# Fitting a nanobody to a molybdopterin synthase sulfur carrier subunit

The site on this target poses a mixed chemical problem. Aromatic and aliphatic side chains offer surface to bury, but among them lie charged groups and exposed loop backbone, which need polar partners if they are to give up their water. The target is the molybdopterin synthase sulfur carrier subunit of an unclassified Gemmatimonadaceae bacterium, and the binder is a 121-residue nanobody.

Target sequence: MTPSVKHRVQLFASWSDTLGPEVEVELPAGARVADLLETLETQAKSKSITPLPRPSVALNQRYAKPDAVLAAGDEIAIIPPVAGG

Starting nanobody: QVQLQESGGGLVQPGGSLRLSCAASGRTDGIDAMSWFRQAPGKEREFVAVALWERNRTFYADSVQGRFTVSRDDAKNTVYLQMNSLKPEDTAVYYCAISFELGGGGSLSYWGQGTQVTVSA

The predicted pose of the binder on its target:
Amino acid sequence: MTPSVKHRVQLFASWSDTLGPEVEVELPAGARVADLLETLETQAKSKSITPLPRPSVALNQRYAKPDAVLAAGDEIAIIPPVAGG
Amino acid sequence: QVQLQESGGGLVQPGGSLRLSCAASGRTDGIDAMSWFRQAPGKEREFVAVALWERNRTFYADSVQGRFTVSRDDAKNTVYLQMNSLKPEDTAVYYCAISFELGGGGSLSYWGQGTQVTVSA
């Protein structure tokens, strides 16, 4: 059985309006940014019919790629989309 | 409509510093984020830094974190990029952009025309 890690996630803009400014997400140890986003999108859809923009993720104030691994104690932020894709 | 004007670019030696400015005019109420991007010749435009209005949070690309700082002057409707410890690989045209969320999951962004930063011995 894979251990779980609780992550504190800071949210902004319409993500914050939907899920609040901070949420706790439990994921298996070794989970990646992409896994976090999938979980958050599922939670958001359960709370609102309004589509949310696809966000970016920062770990410890640095933008992170979808394959980055989440560590216990990371500062995680869901950032609204910025121009340039 | 919104207009953005970058300034502050130039030629600087490695290890030097520059401060870029991005002044916004027009309809600027409701801004969610102001950001900096850069594009070197032959490369894709890449994210540099963002300042969010909500809770005054700032975030950075890995390559510039610790060297660059974004700040705001709301009285002047201006965002700054303080660039310290510049390296030749920081050479690029730097663009300012502002972003607004739209309903329905979309967003709207406006871009400046860019300012050249050249880091060379």

Numbering runs sequentially along each chain, without an antibody numbering scheme. All structures and binding changes here are computed, not measured. Each variant is made from the best design so far, the incumbent, and compared with it.

At the start, the nanobody's CDR2 gathers around target Phe12 and the neighboring strands. Framework Phe37, Phe47 and Trp111 cover target Tyr63, Val82 and Ala83, while CDR3 reaches target Ser14 and Pro51.

## E54L

E54L in CDR2 greatly reduces predicted binding. The original Glu54 packs against target Phe12 and hydrogen-bonds to the backbone of target Ala13. Leucine keeps a nonpolar surface but has no side-chain acceptor, so the missing hydrogen bond is a plausible cause. The variant has no reliable pose from which to read new contacts, and the starting design stays.

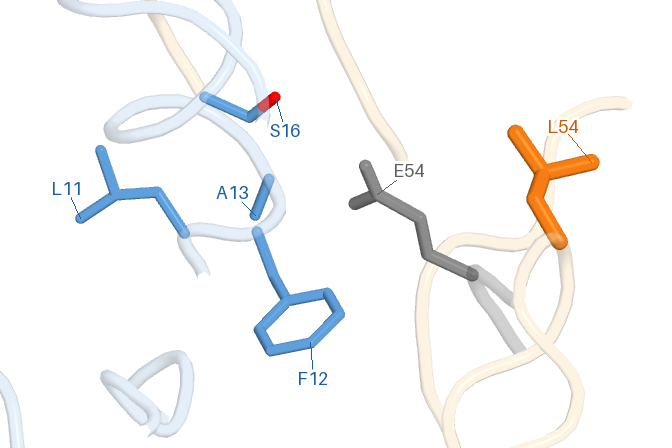
E54L near target Leu11, Phe12, Ala13 and Ser16, with the old side chain gray, the new one orange and target residues blue. In every panel, a dashed line is a polar contact in that particular model; the text follows the consensus of the predictions, so the two can differ.

## D32E, E54D and R55K

Combining D32E in CDR1 with E54D and R55K in CDR2 is computed to be highly unfavorable. Asp32 has no lasting target contact, but Arg55 hydrogen-bonds to the backbone of target Leu11 and lies against Phe12 and Pro21. Every charge is preserved, yet aspartate shortens the reach of position 54 and lysine lacks arginine's flat guanidinium group. Shape may therefore matter beyond charge, though no single mutation can be blamed.

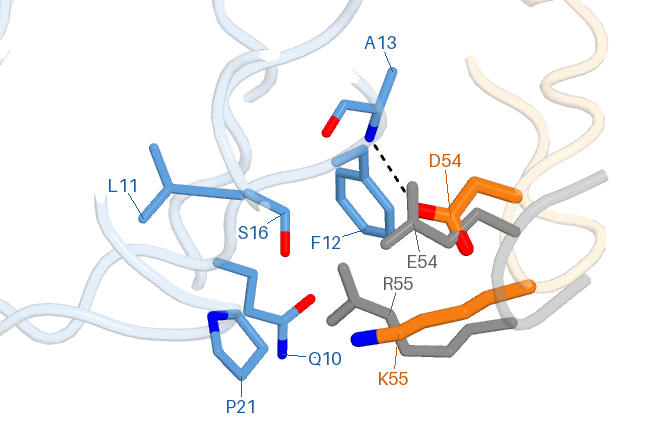
R55K and E54D beside target Gln10, Leu11, Phe12, Ala13, Ser16 and Pro21.

## V50W, L52Y and R57K

The CDR2 variant V50W, L52Y, R57K is predicted to bind much more weakly. In the incumbent, Val50 touches target Tyr63 and Val82, and Leu52 fits against Phe12, Ile79 and Pro80. Arg57 rests on target Phe12 and forms a salt bridge with Glu75. The larger rings may crowd the interface and lysine may alter the bridge, but no dependable complex emerges to tell.

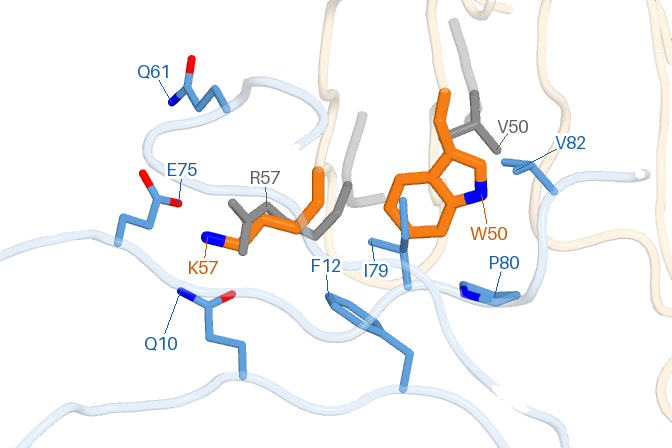
R57K and V50W among target Gln10, Phe12, Gln61, Glu75, Ile79, Pro80 and Val82.

## D32N

D32N in CDR1 improves predicted binding. The mutation removes a negative charge while keeping nearly the same shape. Neither residue holds a steady contact with the target, and nanobody Glu101 actually loses its packing against target Ser14, so the contacts do not explain the gain. An effect on loop conformation or electrostatics is possible. This variant becomes the incumbent, and Asn32 is carried forward.

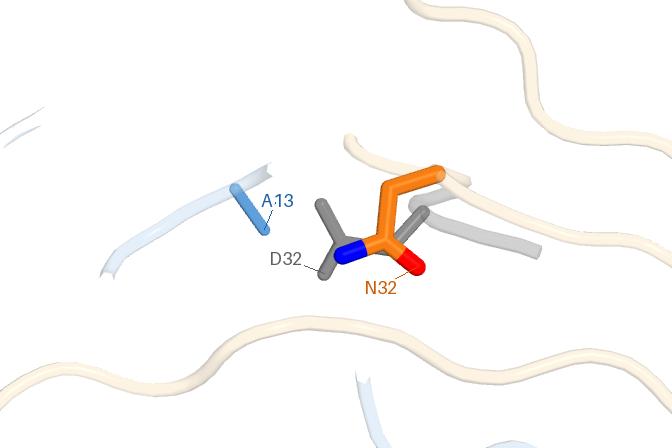
D32N with target Ala13.

## E54D, S99L and S109I

Predicted binding falls sharply when E54D in CDR2 accompanies S99L and S109I in CDR3. In the new incumbent, Glu54 also hydrogen-bonds to target Ser16. Ser99 hydrogen-bonds to the backbone of target Ala83, and Ser109 packs against that same residue. Replacing both serines removes their hydroxyls and adds bulk beside the target's tail, although the shortened acid could equally be responsible.

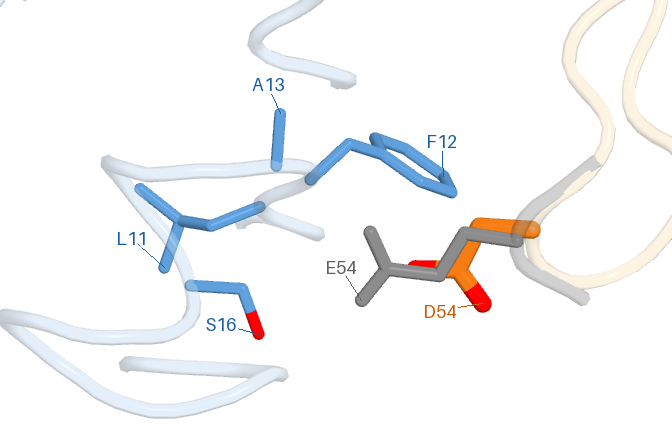
E54D next to target Leu11, Phe12, Ala13 and Ser16.

## L52S, R57L and S99R

With L52S and R57L in CDR2 and S99R in CDR3, the nanobody is predicted to bind far worse. Serine offers little of the surface that Leu52 presents to target Phe12 and Ile79, and leucine changes how position 57 could meet Phe12. Arginine puts a long, charged chain where Ser99 meets the target's Ala83 backbone. Any of these could contribute, and the variant's placement is uncertain.

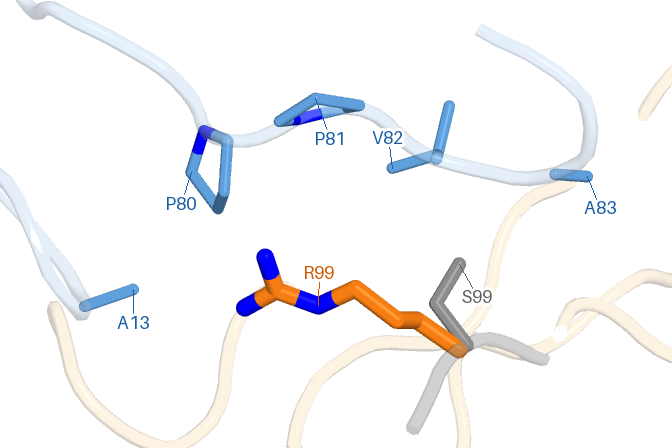
S99R, overlaid on the incumbent's pose, with target Ala13, Pro80, Pro81, Val82 and Ala83.

## R55H, T58V and F59L

R55H, T58V and F59L, all in CDR2, together bring a large drop in predicted binding. Arg55 here hydrogen-bonds to target Gln10 and the backbones of Leu11 and Pro21, a span histidine is unlikely to match. Thr58 bonds to target Gln61 through its backbone, which valine retains. Phe59 lies against target Phe12, Ala58, Gln61, Tyr63, Ala77 and Ile79, and leucine would probably cover that patch less fully. These effects cannot be separated.

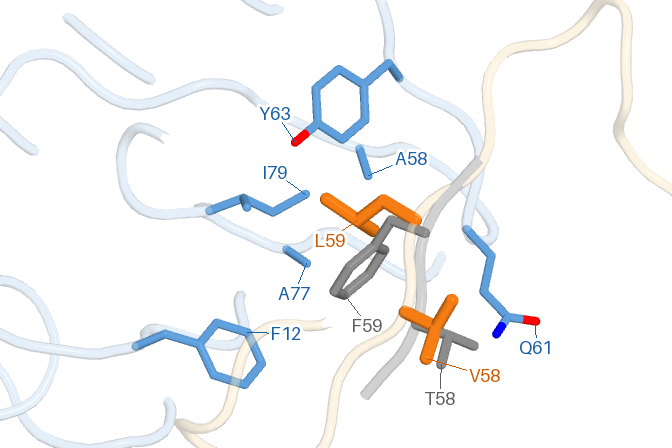
F59L and T58V, overlaid on the incumbent's pose, with target Phe12, Ala58, Gln61, Tyr63, Ala77 and Ile79.

## V50F, E54Y and S109M

The combination of V50F and E54Y in CDR2 with S109M in CDR3 is computed to be strongly unfavorable. Each enlarges a side chain that already touches the target: Val50 at Tyr63 and Val82, Glu54 at Phe12, and Ser109 at Ala83. Tyrosine also removes the carboxylate facing target Ala13 and Ser16. Crowding or lost hydrogen bonds could explain why no convincing pose is found.

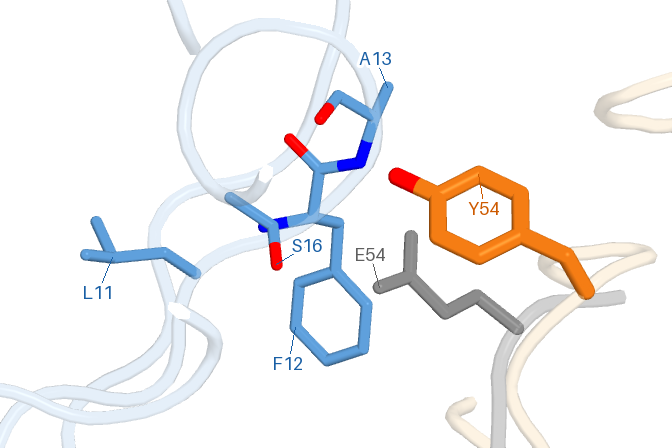
E54Y, overlaid on the incumbent's pose, with target Leu11, Phe12, Ala13 and Ser16.

## F59W

F59W alone in CDR2 leaves the nanobody predicted to bind much more weakly. Phe59 is surrounded by target residues, including Phe12, Tyr63 and Ile79. Tryptophan remains aromatic but is wider and adds a polar NH. With no trustworthy new pose, the reason is an inference: this patch seems closely matched to a phenyl ring.

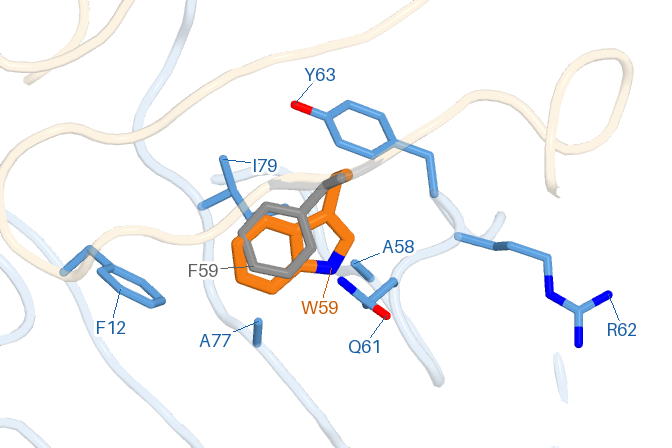
F59W, overlaid on the incumbent's pose, with target Phe12, Ala58, Gln61, Arg62, Tyr63, Ala77 and Ile79.

## L52W, R57L and F59T

L52W, R57L and F59T in CDR2 severely reduce predicted binding. All three original residues pack on target Phe12, so this variant rebuilds much of that ring's surroundings. Tryptophan may overfill position 52 while threonine leaves a gap at 59, and extra bulk in one place need not make up for a loss in another. The individual costs are unknown.

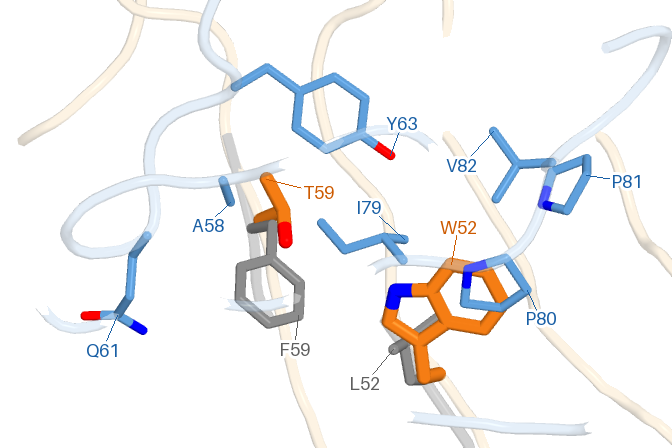
F59T and L52W, overlaid on the incumbent's pose, with target Ala58, Gln61, Tyr63, Ile79, Pro80, Pro81 and Val82.

## S35K, R55L and E101A

S35K, R55L and E101A, one in each CDR, give a variant predicted to bind far worse. Lysine brings a charge to where Ser35 touches the nonpolar target Val82. Leucine cannot make Arg55's side-chain hydrogen bonds. Glu101 only grazes target Ala13 and Ser14 in this incumbent, which makes the other two mutations likelier suspects, though none is isolated.

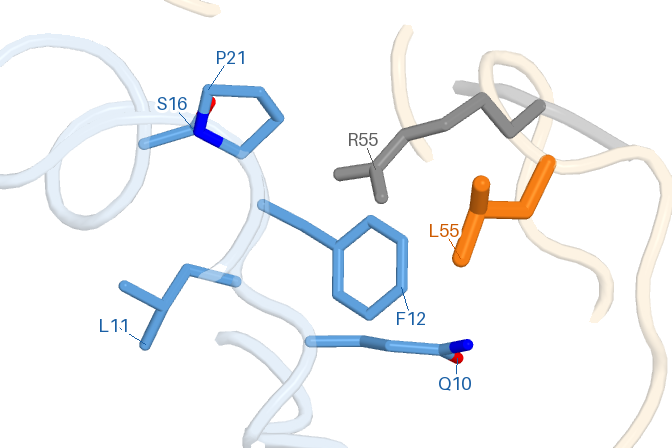
R55L near target Gln10, Leu11, Phe12, Ser16 and Pro21.

## E54D

On its own, E54D in CDR2 is computed to be very unfavorable. Aspartate keeps the charge and is just one methylene shorter, yet the complex can no longer be placed reliably. Glu54 probably needs its full length to lie along target Phe12 and reach Ala13 and Ser16. A need for both reach and a carboxylate fits the leucine and tyrosine variants too. It also means that the earlier combinations containing E54D say little about their other mutations.

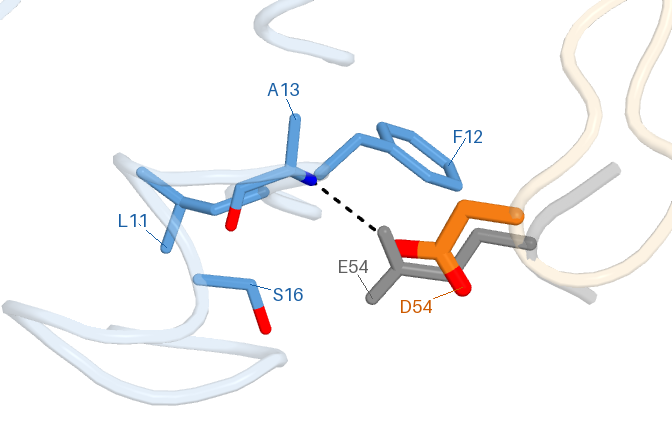
E54D with target Leu11, Phe12, Ala13 and Ser16.

## D29F, G106D and S109A

D29F in CDR1, with G106D and S109A in CDR3, greatly improves predicted binding. Positions 29 and 106 have no persistent target contact before or after, and Ala109 packs on target Ala83 as serine did. The gains appear elsewhere in CDR3. Glu101 packs on target Ser14 again, while Gly105 and Ser107 make backbone-to-backbone hydrogen bonds with target Pro51 and Gly85, respectively.

Aspartate is less flexible than glycine and may help settle the loop, while alanine offers a small nonpolar face to the target's tail. No mutation can be credited individually. All three join Asn32 in the new incumbent.

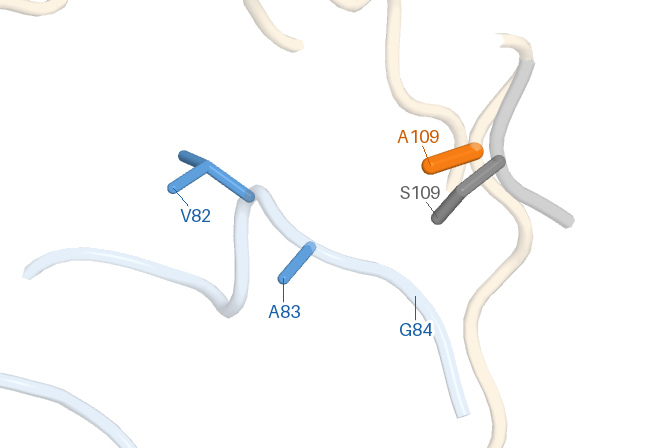
S109A beside target Val82, Ala83 and Gly84.

## G30S

With G30S in CDR1, predicted binding is reduced. Neither glycine nor serine touches the target consistently, so the contacts offer no explanation. Glycine may permit a backbone conformation that serine makes more costly. Gly30 stays.

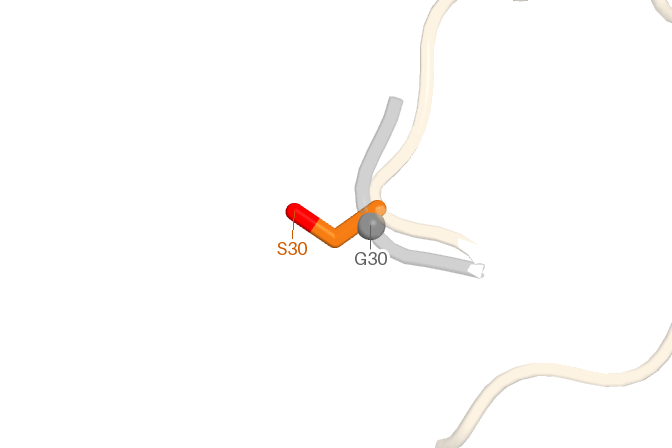
G30S, with no target residue close enough to be drawn.

## L108Y

The CDR3 variant L108Y is predicted to bind more weakly. Leu108 brushes target Gly84, whereas tyrosine finds no steady contact. Nanobody Glu101 gains packing on target Pro53, but Ser107 loses its backbone bond to target Gly85 and Leu52 loses touch with target Pro80. The larger ring may shift CDR3 away from the tail. The mutation is not kept.

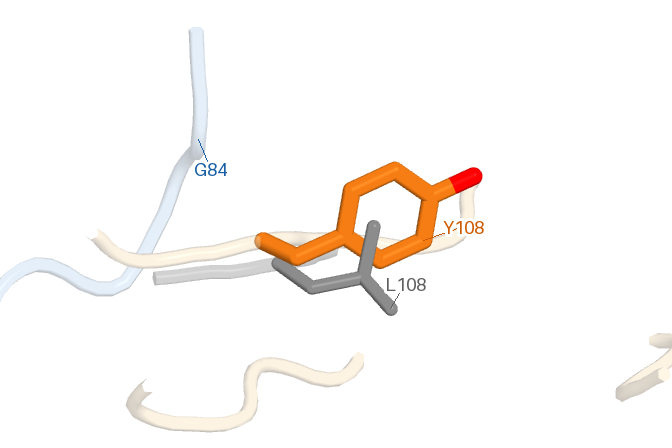
L108Y near target Gly84.

## S35V, R57I and A109L

Predicted binding drops steeply with S35V in CDR1, R57I in CDR2 and A109L in CDR3. Arg57 now hydrogen-bonds to target Gln10, packs on Phe12 and pairs with Glu75, and isoleucine could supply only the packing. Valine and leucine add bulk against target Val82 and Ala83. Lost polar contacts and crowding are both plausible, but there is no credible pose to distinguish them.

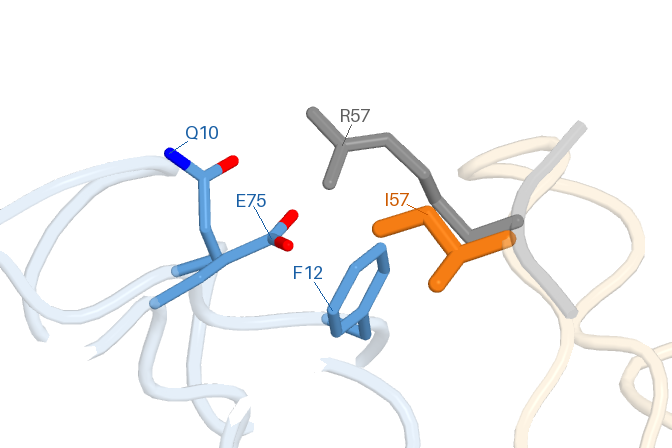
R57I, overlaid on the incumbent's pose, with target Gln10, Phe12 and Glu75.

## L52R

L52R in CDR2 is predicted to bind much worse. Leu52 sits among the nonpolar target residues Phe12, Ile79 and Pro80, where arginine would probably have to bury a charge. No well-defined complex results. A preference for a medium-sized hydrophobic side chain also fits the serine, tyrosine and tryptophan variants, although those carried other mutations.

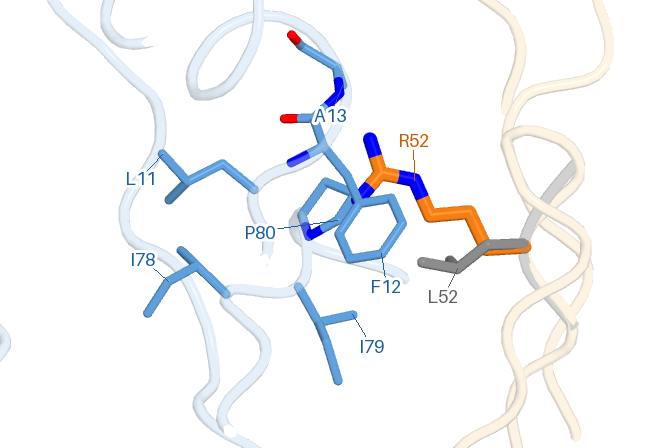
L52R, overlaid on the incumbent's pose, with target Leu11, Phe12, Ala13, Ile78, Ile79 and Pro80.

## The resulting design

The best design carries D29F, D32N, G106D and S109A. It is predicted to bind far better than the starting nanobody, and its modelled interface is confidently placed.

Final sequence: QVQLQESGGGLVQPGGSLRLSCAASGRTFGINAMSWFRQAPGKEREFVAVALWERNRTFYADSVQGRFTVSRDDAKNTVYLQMNSLKPEDTAVYYCAISFELGGGDSLAYWGQGTQVTVSA

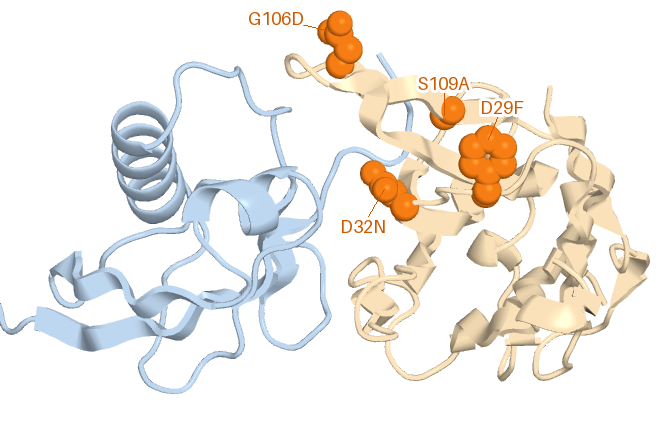
The final complex, with the target pale blue, the nanobody pale orange and the side chains that differ from the start shown as orange spheres.

## What this target wants

The predictions favor keeping CDR2 closely fitted around target Phe12. Single mutations give the clearest evidence: the binder needs a medium aliphatic side chain at 52, glutamate's length and carboxylate at 54, and a phenyl ring at 59. Arg55 and Arg57 add packing and polar contacts to target Gln10, the nearby backbone and Glu75, though they were changed only in combinations.

Along the target's Tyr63 and its Val82 to Gly85 tail, the favored design keeps nanobody Phe37, Phe47 and Trp111, which were never varied, beside compact residues at 35, 50, 99 and 109. CDR3 contributes Glu101 at target Ser14 and backbone hydrogen bonds from Gly105 and Ser107.

The predictions argue against charge at 52, a shorter or nonpolar side chain at 54, larger rings at 59 or 108 and serine in place of Gly30, and less directly against bulk beside the tail. The computed gains come from CDR1 and CDR3, mostly at positions with no steady target contact, while the CDR2 core stays intact.